# Substitutions in a nanobody against a Deinococcus alanine racemase

An aspartate sits in a helical stretch of this target, bringing a negative charge to a site that also includes strands, loops and exposed hydrophobic side chains. The protein is alanine racemase from an unclassified Deinococcus, possibly just one domain of it, and the binder is a 112-residue nanobody. All structures and binding effects described here are computed predictions, not measurements.

Target sequence: APAHLRAHVPLTPVMTVQASVTHLHTVPAGETVSYGGLWRATRDTPVATVGIGYADGYPRNATGRAEVLVAGQRRPVLGRICMDQLMIDVTGLNVQPGDPVTLWTQRELTVTDVAAWGGTVEYEVLTGVGDRVERQMGETP

Starting nanobody: EVQLVESGGGLVQAGGSLRLSCVASGITISNHTMAWYRQPPGNERDWVATIRRKLFFYADSVKGRFTVSRDNAKNTLYLQMNSLEPEDTATYYCWDLEYKIWGQGTLVTVSS

The two are predicted to dock like this:
Amino acid sequence: APAHLRAHVPLTPVMTVQASVTHLHTVPAGETVSYGGLWRATRDTPVATVGIGYADGYPRNATGRAEVLVAGQRRPVLGRICMDQLMIDVTGLNVQPGDPVTLWTQRELTVTDVAAWGGTVEYEVLTGVGDRVERQMGETP
Amino acid sequence: EVQLVESGGGLVQAGGSLRLSCVASGITISNHTMAWYRQPPGNERDWVATIRRKLFFYADSVKGRFTVSRDNAKNTLYLQMNSLEPEDTATYYCWDLEYKIWGQGTLVTVSS
């Protein structure tokens, strides 16, 4: 990330940001997972729904590029990032509803990665999702 | 009257676990941004974890060890603390952003 953008958010707390798996289902071969048919299963695919979308501040334009961490592994977001949810391929993973899905950390899947996928800068990702929480904590009496 | 009341603190050996509770009364916390903070003896109050809608935020010092959660039916915020270290010794406070109120705190002491 550009150094001047890091200087504009120099006291951002080191944080891990997570959402939760809300649903699991198997998508049959030949079917899609989200509006618009941007991804189609080539085989019966176990898919997890994650309770975060662009209305929650996750970059909508990261569609087709985004990855998350789940059960210790990087997995691509399948199809379109929706208003309140996104989908991931959990083949070979032991995933249940309620399990954490990591959106970014300081070291792996960073806010820089998310910004790049969304065609934006770190500052905008932080203000959409993380900065509001950070400022609220810094404004405690 | 609006109150947050923390409980579940105590003395625990390093490597142990505790679950803190923060029971809210006089308000419904189901959609509130809420956080846990801790104040080590003689130090400033430090942020630990936040729950905001569908997202969970953790300080790097506690990630992978602590889990924040909320039970809307019980109007209660939780902090599950695993793999506790002496550096986790602090008074832990619950914070509700919407009402800008703190609980009274619950002391956690982690011994070696």

Residues are numbered sequentially along each chain, not by an antibody scheme. Each round makes substitutions in the incumbent, the best design so far, and is compared with it. The starting nanobody has no reliably predicted position on the target.

## Round 1: T50→F and F57→Y

With T50→F and F57→Y together in CDR2, the modelled interface deteriorates. One substitution adds an aromatic ring and the other a hydroxyl, but neither design docks convincingly, so there are no contacts to compare. Both are dropped.

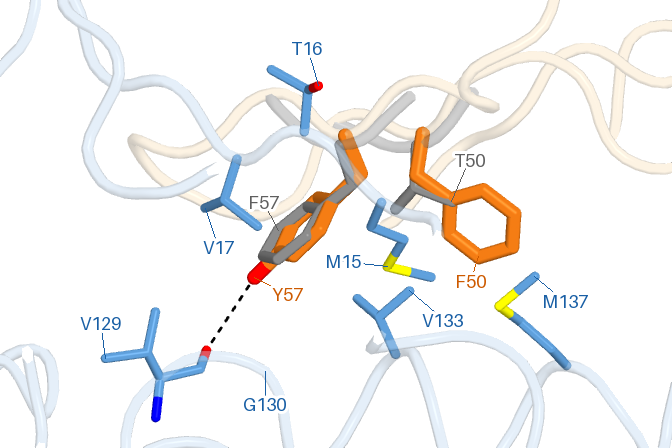
The T50→F and F57→Y substitutions with target M15, V17, V129 and V133, showing old side chains in gray, new ones in orange and target residues in blue. Here and below, any dashes link polar atoms that lie close in one sampled model; the text goes by what most predictions agree on, which may be fewer bonds.

## Round 2: R53→L

R53→L trades a positive charge in CDR2 for a hydrophobic side chain, and the modelled interface deteriorates. The binding position is uncertain before and after, leaving the cause open. Arginine stays.

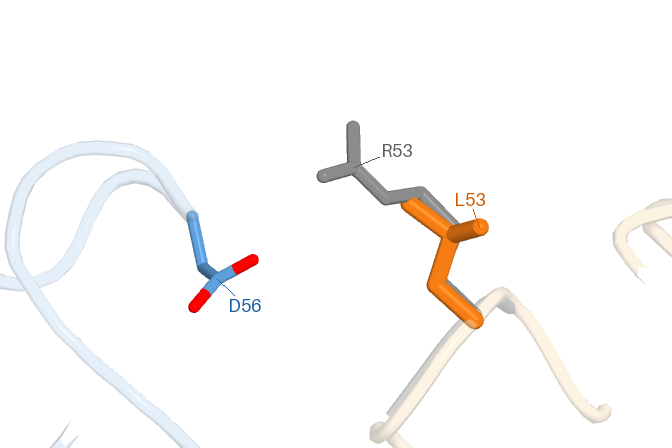
The R53→L substitution with target D56.

## Round 3: F56→I

The modelled interface also deteriorates under F56→I, which replaces a flat CDR2 ring with a branched aliphatic group. Again no dependable pose exists to explain why, and the starting design remains the incumbent.

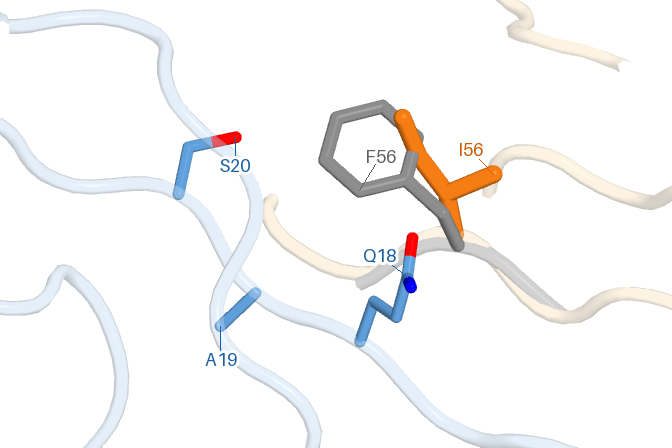
The F56→I substitution with target Q18, A19 and S20.

## Round 4: L97→E

L97→E puts an acid in CDR3, and the modelled interface improves. The nanobody now settles into a credible pose, with its E97 just grazing target R132 and Q136. A carboxylate plausibly suits that basic, polar neighborhood better than leucine, though such light contact is only a partial explanation. E97 is carried forward.

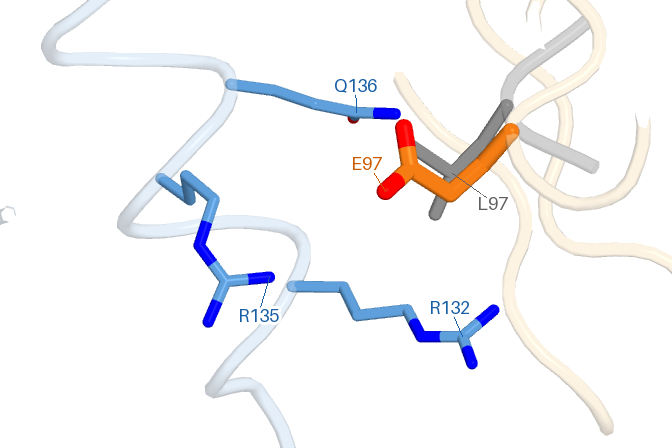
The L97→E substitution with target R132, R135 and Q136.

## Round 5: T50→N

After T50→N in CDR2, the modelled interface is essentially unchanged. The threonine rests against target V133 and hydrogen-bonds to Q136, whereas asparagine only brushes target V9. Meanwhile the nanobody's R52 gains contact with target G130, which may offset the loss. The incumbent keeps T50.

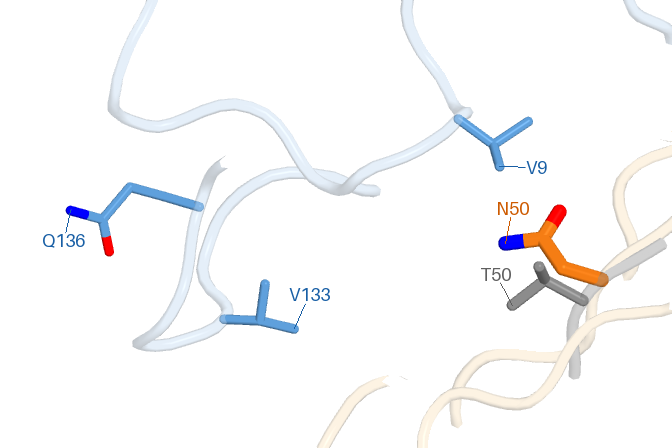
The T50→N substitution with target V9, V133 and Q136.

## Round 6: T33→I

With T33→I in CDR1, the modelled interface improves greatly. Threonine only skims target R132 and Q136, while isoleucine sits firmly against R132. An arginine has a hydrocarbon stem beneath its charged tip, which probably makes a good partner for the larger, nonpolar side chain.

Other contacts shift too. The nanobody's Y37 reaches target T140, and its R52 gives up a hydrogen bond to the target's V129 backbone to lie against D131 and form a salt bridge with it. Nanobody L55 also leaves V129. I33 joins E97 in the incumbent.

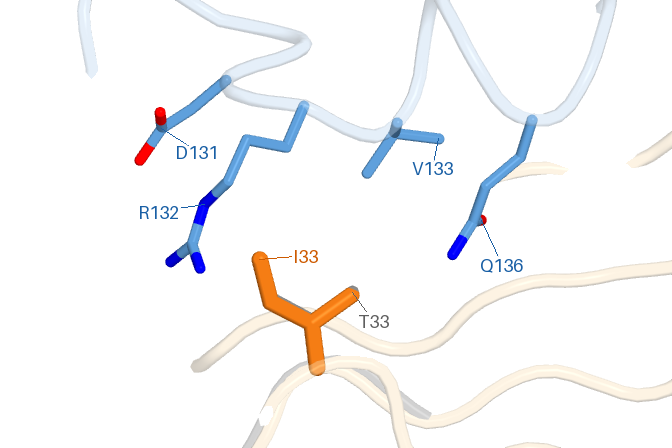
The T33→I substitution with target D131, R132, V133 and Q136.

## Round 7: F56→W

F56→W enlarges a CDR2 ring, and the modelled interface deteriorates sharply. The phenylalanine lies against target Q18, and the two residues share a backbone hydrogen bond, as paired strands do. With tryptophan, no reliable pose remains. The bulkier ring may be hard to fit beside that pairing, and F56 stays.

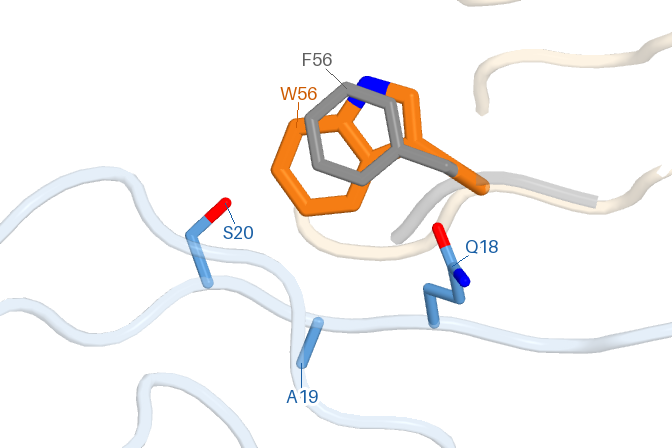
The F56→W variant laid onto the earlier design's pose, with target Q18, A19 and S20.

## Round 8: Y58→Q

The modelled interface deteriorates badly with Y58→Q in CDR2. Both residues make a backbone hydrogen bond with target T16, but glutamine replaces tyrosine's packing against Q18 with a hydrogen bond to it.

Nanobody L55 and F56 gain contact with target V129 and A19, respectively. However, nanobody R52 loses target D131, salt bridge included, and framework residue K63 loses target T16. The tyrosine may help hold the loop in a favorable position, and it is retained.

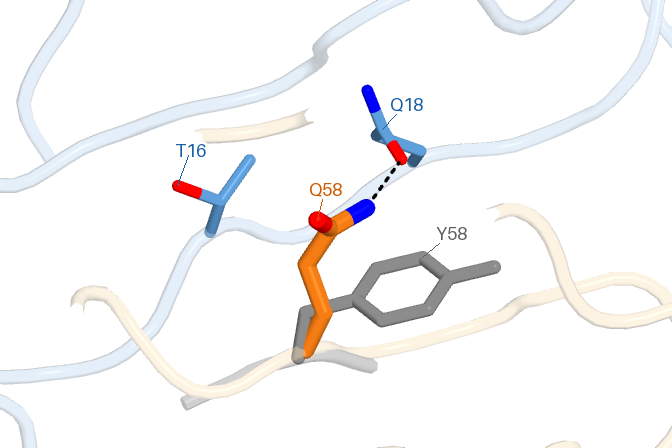
The Y58→Q substitution with target T16 and Q18.

## Round 9: R52→K and K54→R

R52→K and K54→R exchange the two kinds of basic residue within CDR2, and the modelled interface improves. At position 52, lysine keeps the contact with target V133 but leaves D131 and its salt bridge, hydrogen-bonding to the V129 backbone instead.

At position 54, arginine preserves the contact with target G51 and the hydrogen bond to the D84 backbone, and adds a salt bridge with target D56, the helical aspartate. Its broad guanidinium group may serve these partners well. Neither substitution can be credited alone, and both enter the incumbent.

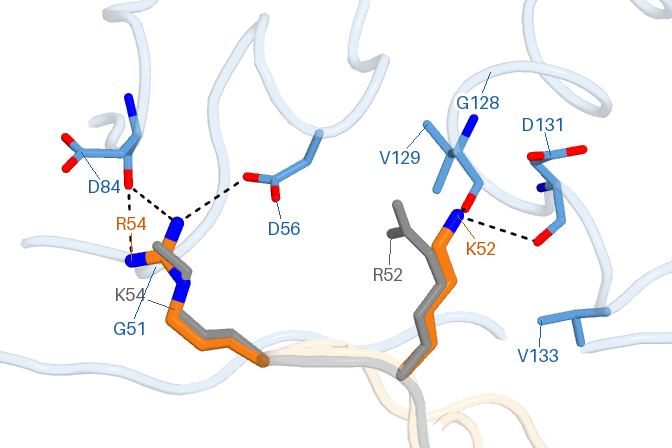
The R52→K and K54→R substitutions with target G51, D56, D84, V129, D131 and V133.

## Round 10: F57→W and Y58→I

When F57→W is combined with Y58→I, the modelled interface deteriorates severely. In the incumbent, CDR2's F57 nestles among target M15, V17, V129, G130 and V133, a largely hydrophobic patch, while Y58 bonds to the T16 backbone. The variant cannot be placed with confidence. Tryptophan may crowd the patch or isoleucine may unsettle the adjoining backbone, and neither is kept.

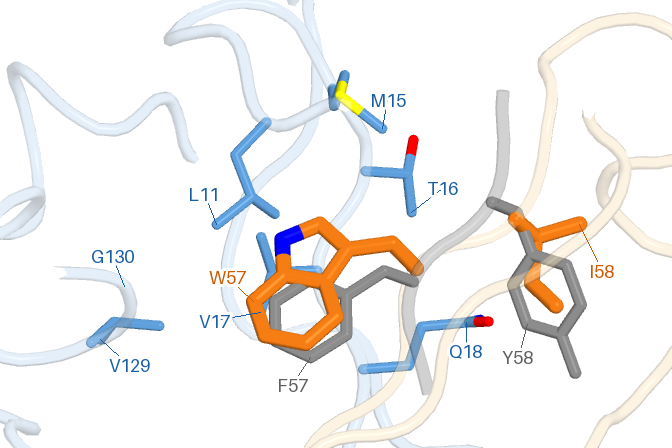
The F57→W and Y58→I substitutions with target M15, T16, V17, V129 and G130.

## Round 11: F56→I and Y58→H

Pairing F56→I with Y58→H makes the modelled interface deteriorate steeply. The original aromatic residues supply CDR2's backbone hydrogen bonds to target Q18 and T16, and without them the predicted pose becomes unreliable. Any of these side chains leaves a backbone capable of such bonds, so the trouble may lie in how the segment is supported. The pair is discarded.

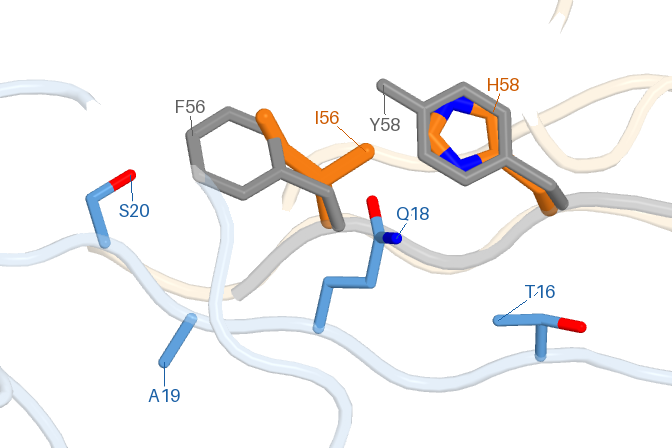
The F56→I and Y58→H substitutions with target T16, Q18, A19 and S20.

## Round 12: I33→F and R54→H

I33→F in CDR1 and R54→H in CDR2 arrive together, and the modelled interface deteriorates greatly. Phenylalanine extends the contact with target R132 to V133 and Q136. Histidine keeps target G51, touches T22 and makes a backbone bond with S20, but loses the D56 salt bridge and the D84 backbone bond.

Nanobody K52 also switches from target V129 and V133 to a salt bridge with D131, and nanobody W47 meets V133. Losing the charge at 54 could be costly, though the larger ring at 33 may contribute. The incumbent stands.

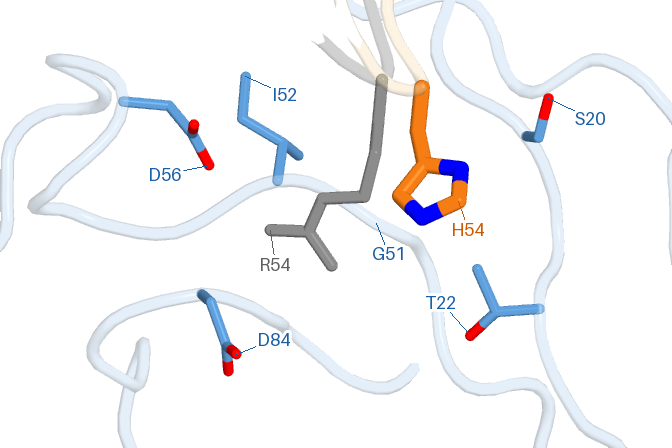
The R54→H substitution with target S20, T22, G51, D56 and D84.

## Round 13: I33→Q

With I33→Q alone, the modelled interface deteriorates. Isoleucine's firm contact with target R132 gives way to glancing ones with D131, R132, V133 and Q136. Nanobody E97 moves against R132, but K52 loses target V133. Like the earlier threonine, polar glutamine seems a poorer partner for the arginine's stem, and I33 stays.

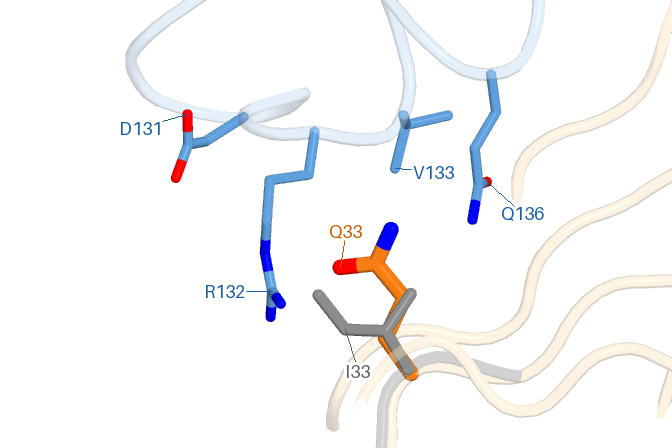
The I33→Q substitution with target D131, R132, V133 and Q136.

## Round 14: Y58→Q

Y58→Q returns, now alongside K52 and R54, and the modelled interface again deteriorates sharply. Glutamine keeps the backbone bond with target T16 and adds a hydrogen bond to Q18, while nanobody E97 gains a salt bridge with target R135. As in round 8, nanobody K63 loses T16. That recurring loss is a clue, but the contacts hardly explain so large a decline. Tyrosine stays.

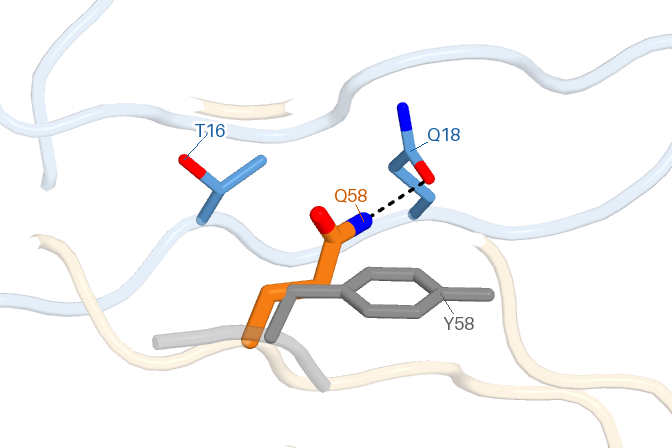
The Y58→Q substitution with target T16 and Q18.

## Round 15: R54→K and E97→Y

Under R54→K in CDR2 and E97→Y in CDR3, the modelled interface deteriorates heavily. Lysine reproduces arginine's contacts with target G51, D56 and D84. Tyrosine leans on target Q136 where glutamate made a hydrogen bond, and nanobody I33 and L55 lose target R132 and A19, respectively. This casts more suspicion on the bulky, uncharged tyrosine, without isolating it. Neither substitution is kept.

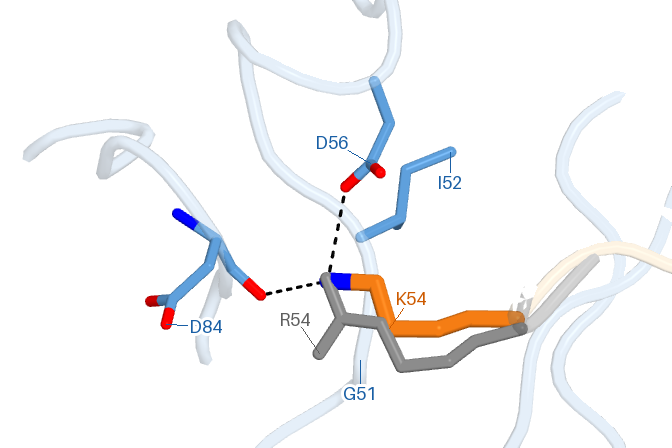
The R54→K substitution with target G51, I52, D56 and D84.

## Round 16: K52→H

K52→H shortens a CDR2 side chain, and the modelled interface deteriorates greatly. Histidine still touches target V133 but lacks lysine's hydrogen bond to the V129 backbone. Nanobody F57 loses target G130, and new contacts from nanobody R54, L55 and F56 to target D84, V129 and A19 do not compensate.

Both lysine and arginine have reached V129 or D131 from here, suggesting that the position needs a long, positively charged side chain. K52 remains.

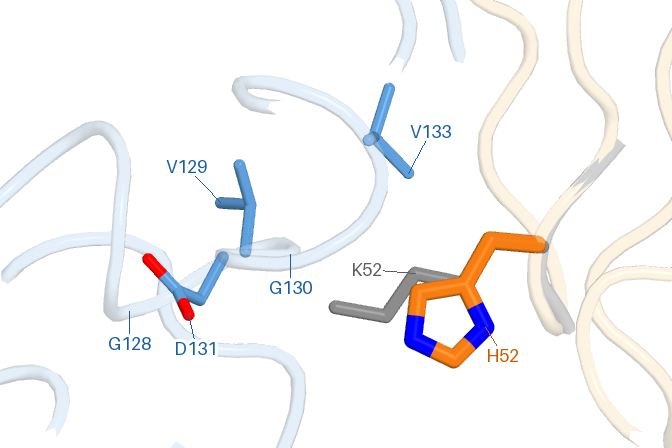
The K52→H substitution with target V129, G130, D131 and V133.

## Round 17: F56→I and Y58→L

With F56→I and Y58→L in CDR2, the modelled interface deteriorates. The backbone bonds to target Q18 and T16 survive, and nanobody K63 gains a hydrogen bond to target T105, but isoleucine lacks phenylalanine's packing against Q18.

The decline is milder than in round 11, which differs only in having histidine at 58. Leucine therefore seems the better tolerated of the two, perhaps because it is more hydrophobic. The incumbent keeps its aromatic residues.

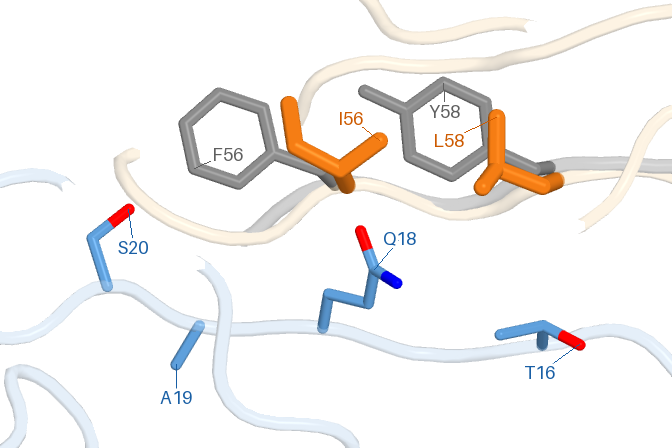
The F56→I and Y58→L substitutions with target T16, Q18, A19 and S20.

## Round 18: F57→Q and Y58→F

F57→Q comes with Y58→F, and the modelled interface deteriorates drastically. No trustworthy pose replaces the one in which nanobody F57 fills the patch around target M15, V17 and V129 and Y58 bonds to T16. A polar amide in that hydrophobic setting is the likelier cause, although tyrosine's lost hydroxyl cannot be excluded. Both substitutions are dropped.

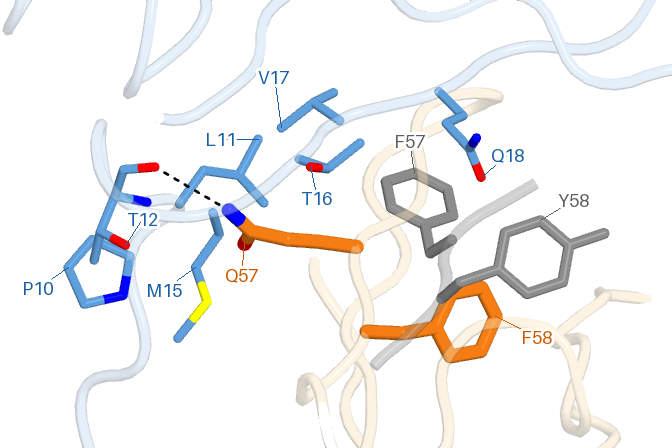
The F57→Q and Y58→F substitutions with target M15, T16, V17 and Q18.

## The best design

The incumbent from round 9 is the best overall, carrying T33→I, R52→K, K54→R and L97→E. Its modelled interface improves greatly on the start, and its pose is predicted with confidence.

Final nanobody: EVQLVESGGGLVQAGGSLRLSCVASGITISNHIMAWYRQPPGNERDWVATIKRRLFFYADSVKGRFTVSRDNAKNTLYLQMNSLEPEDTATYYCWDEEYKIWGQGTLVTVSS

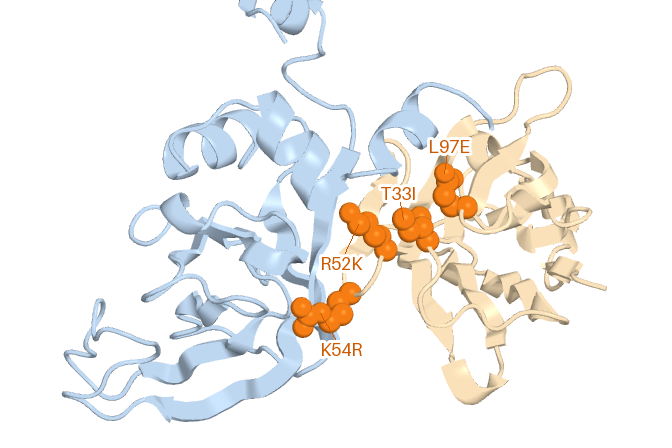
The whole final complex, with the target in pale blue, the nanobody in pale orange and side chains that differ from the start as orange spheres.

## What this target wants from a binder

The predictions favor a CDR2 that pairs with the target's strand at T16 and Q18, using the backbones of Y58 and F56. Between them, F57 fills the hydrophobic patch of target M15, V17, V129, G130 and V133. Every variant altering this aromatic trio fares worse, although position 57 is never changed alone.

Just before that segment, long basic side chains are favored. Nanobody R53 and R54 form salt bridges with target D56, and K52 reaches the target's V129 backbone. At position 50, the small polar residues threonine and asparagine do about equally well.

Around target R132 and Q136, the models prefer an aliphatic isoleucine at 33 and a glutamate at 97, with nanobody E98 forming a salt bridge to R132. Nanobody W47 covers target M15, Q136 and M137, while Y37, R45, W95 and W102 gather around target T140 and P141, though none of these supporting residues is varied.

The predictions argue against tryptophan at 56, glutamine at 33 or 58, and histidine at 52. They also caution against judging a substitution by an added hydrogen bond or salt bridge, since several variants gain one while the modelled interface as a whole deteriorates.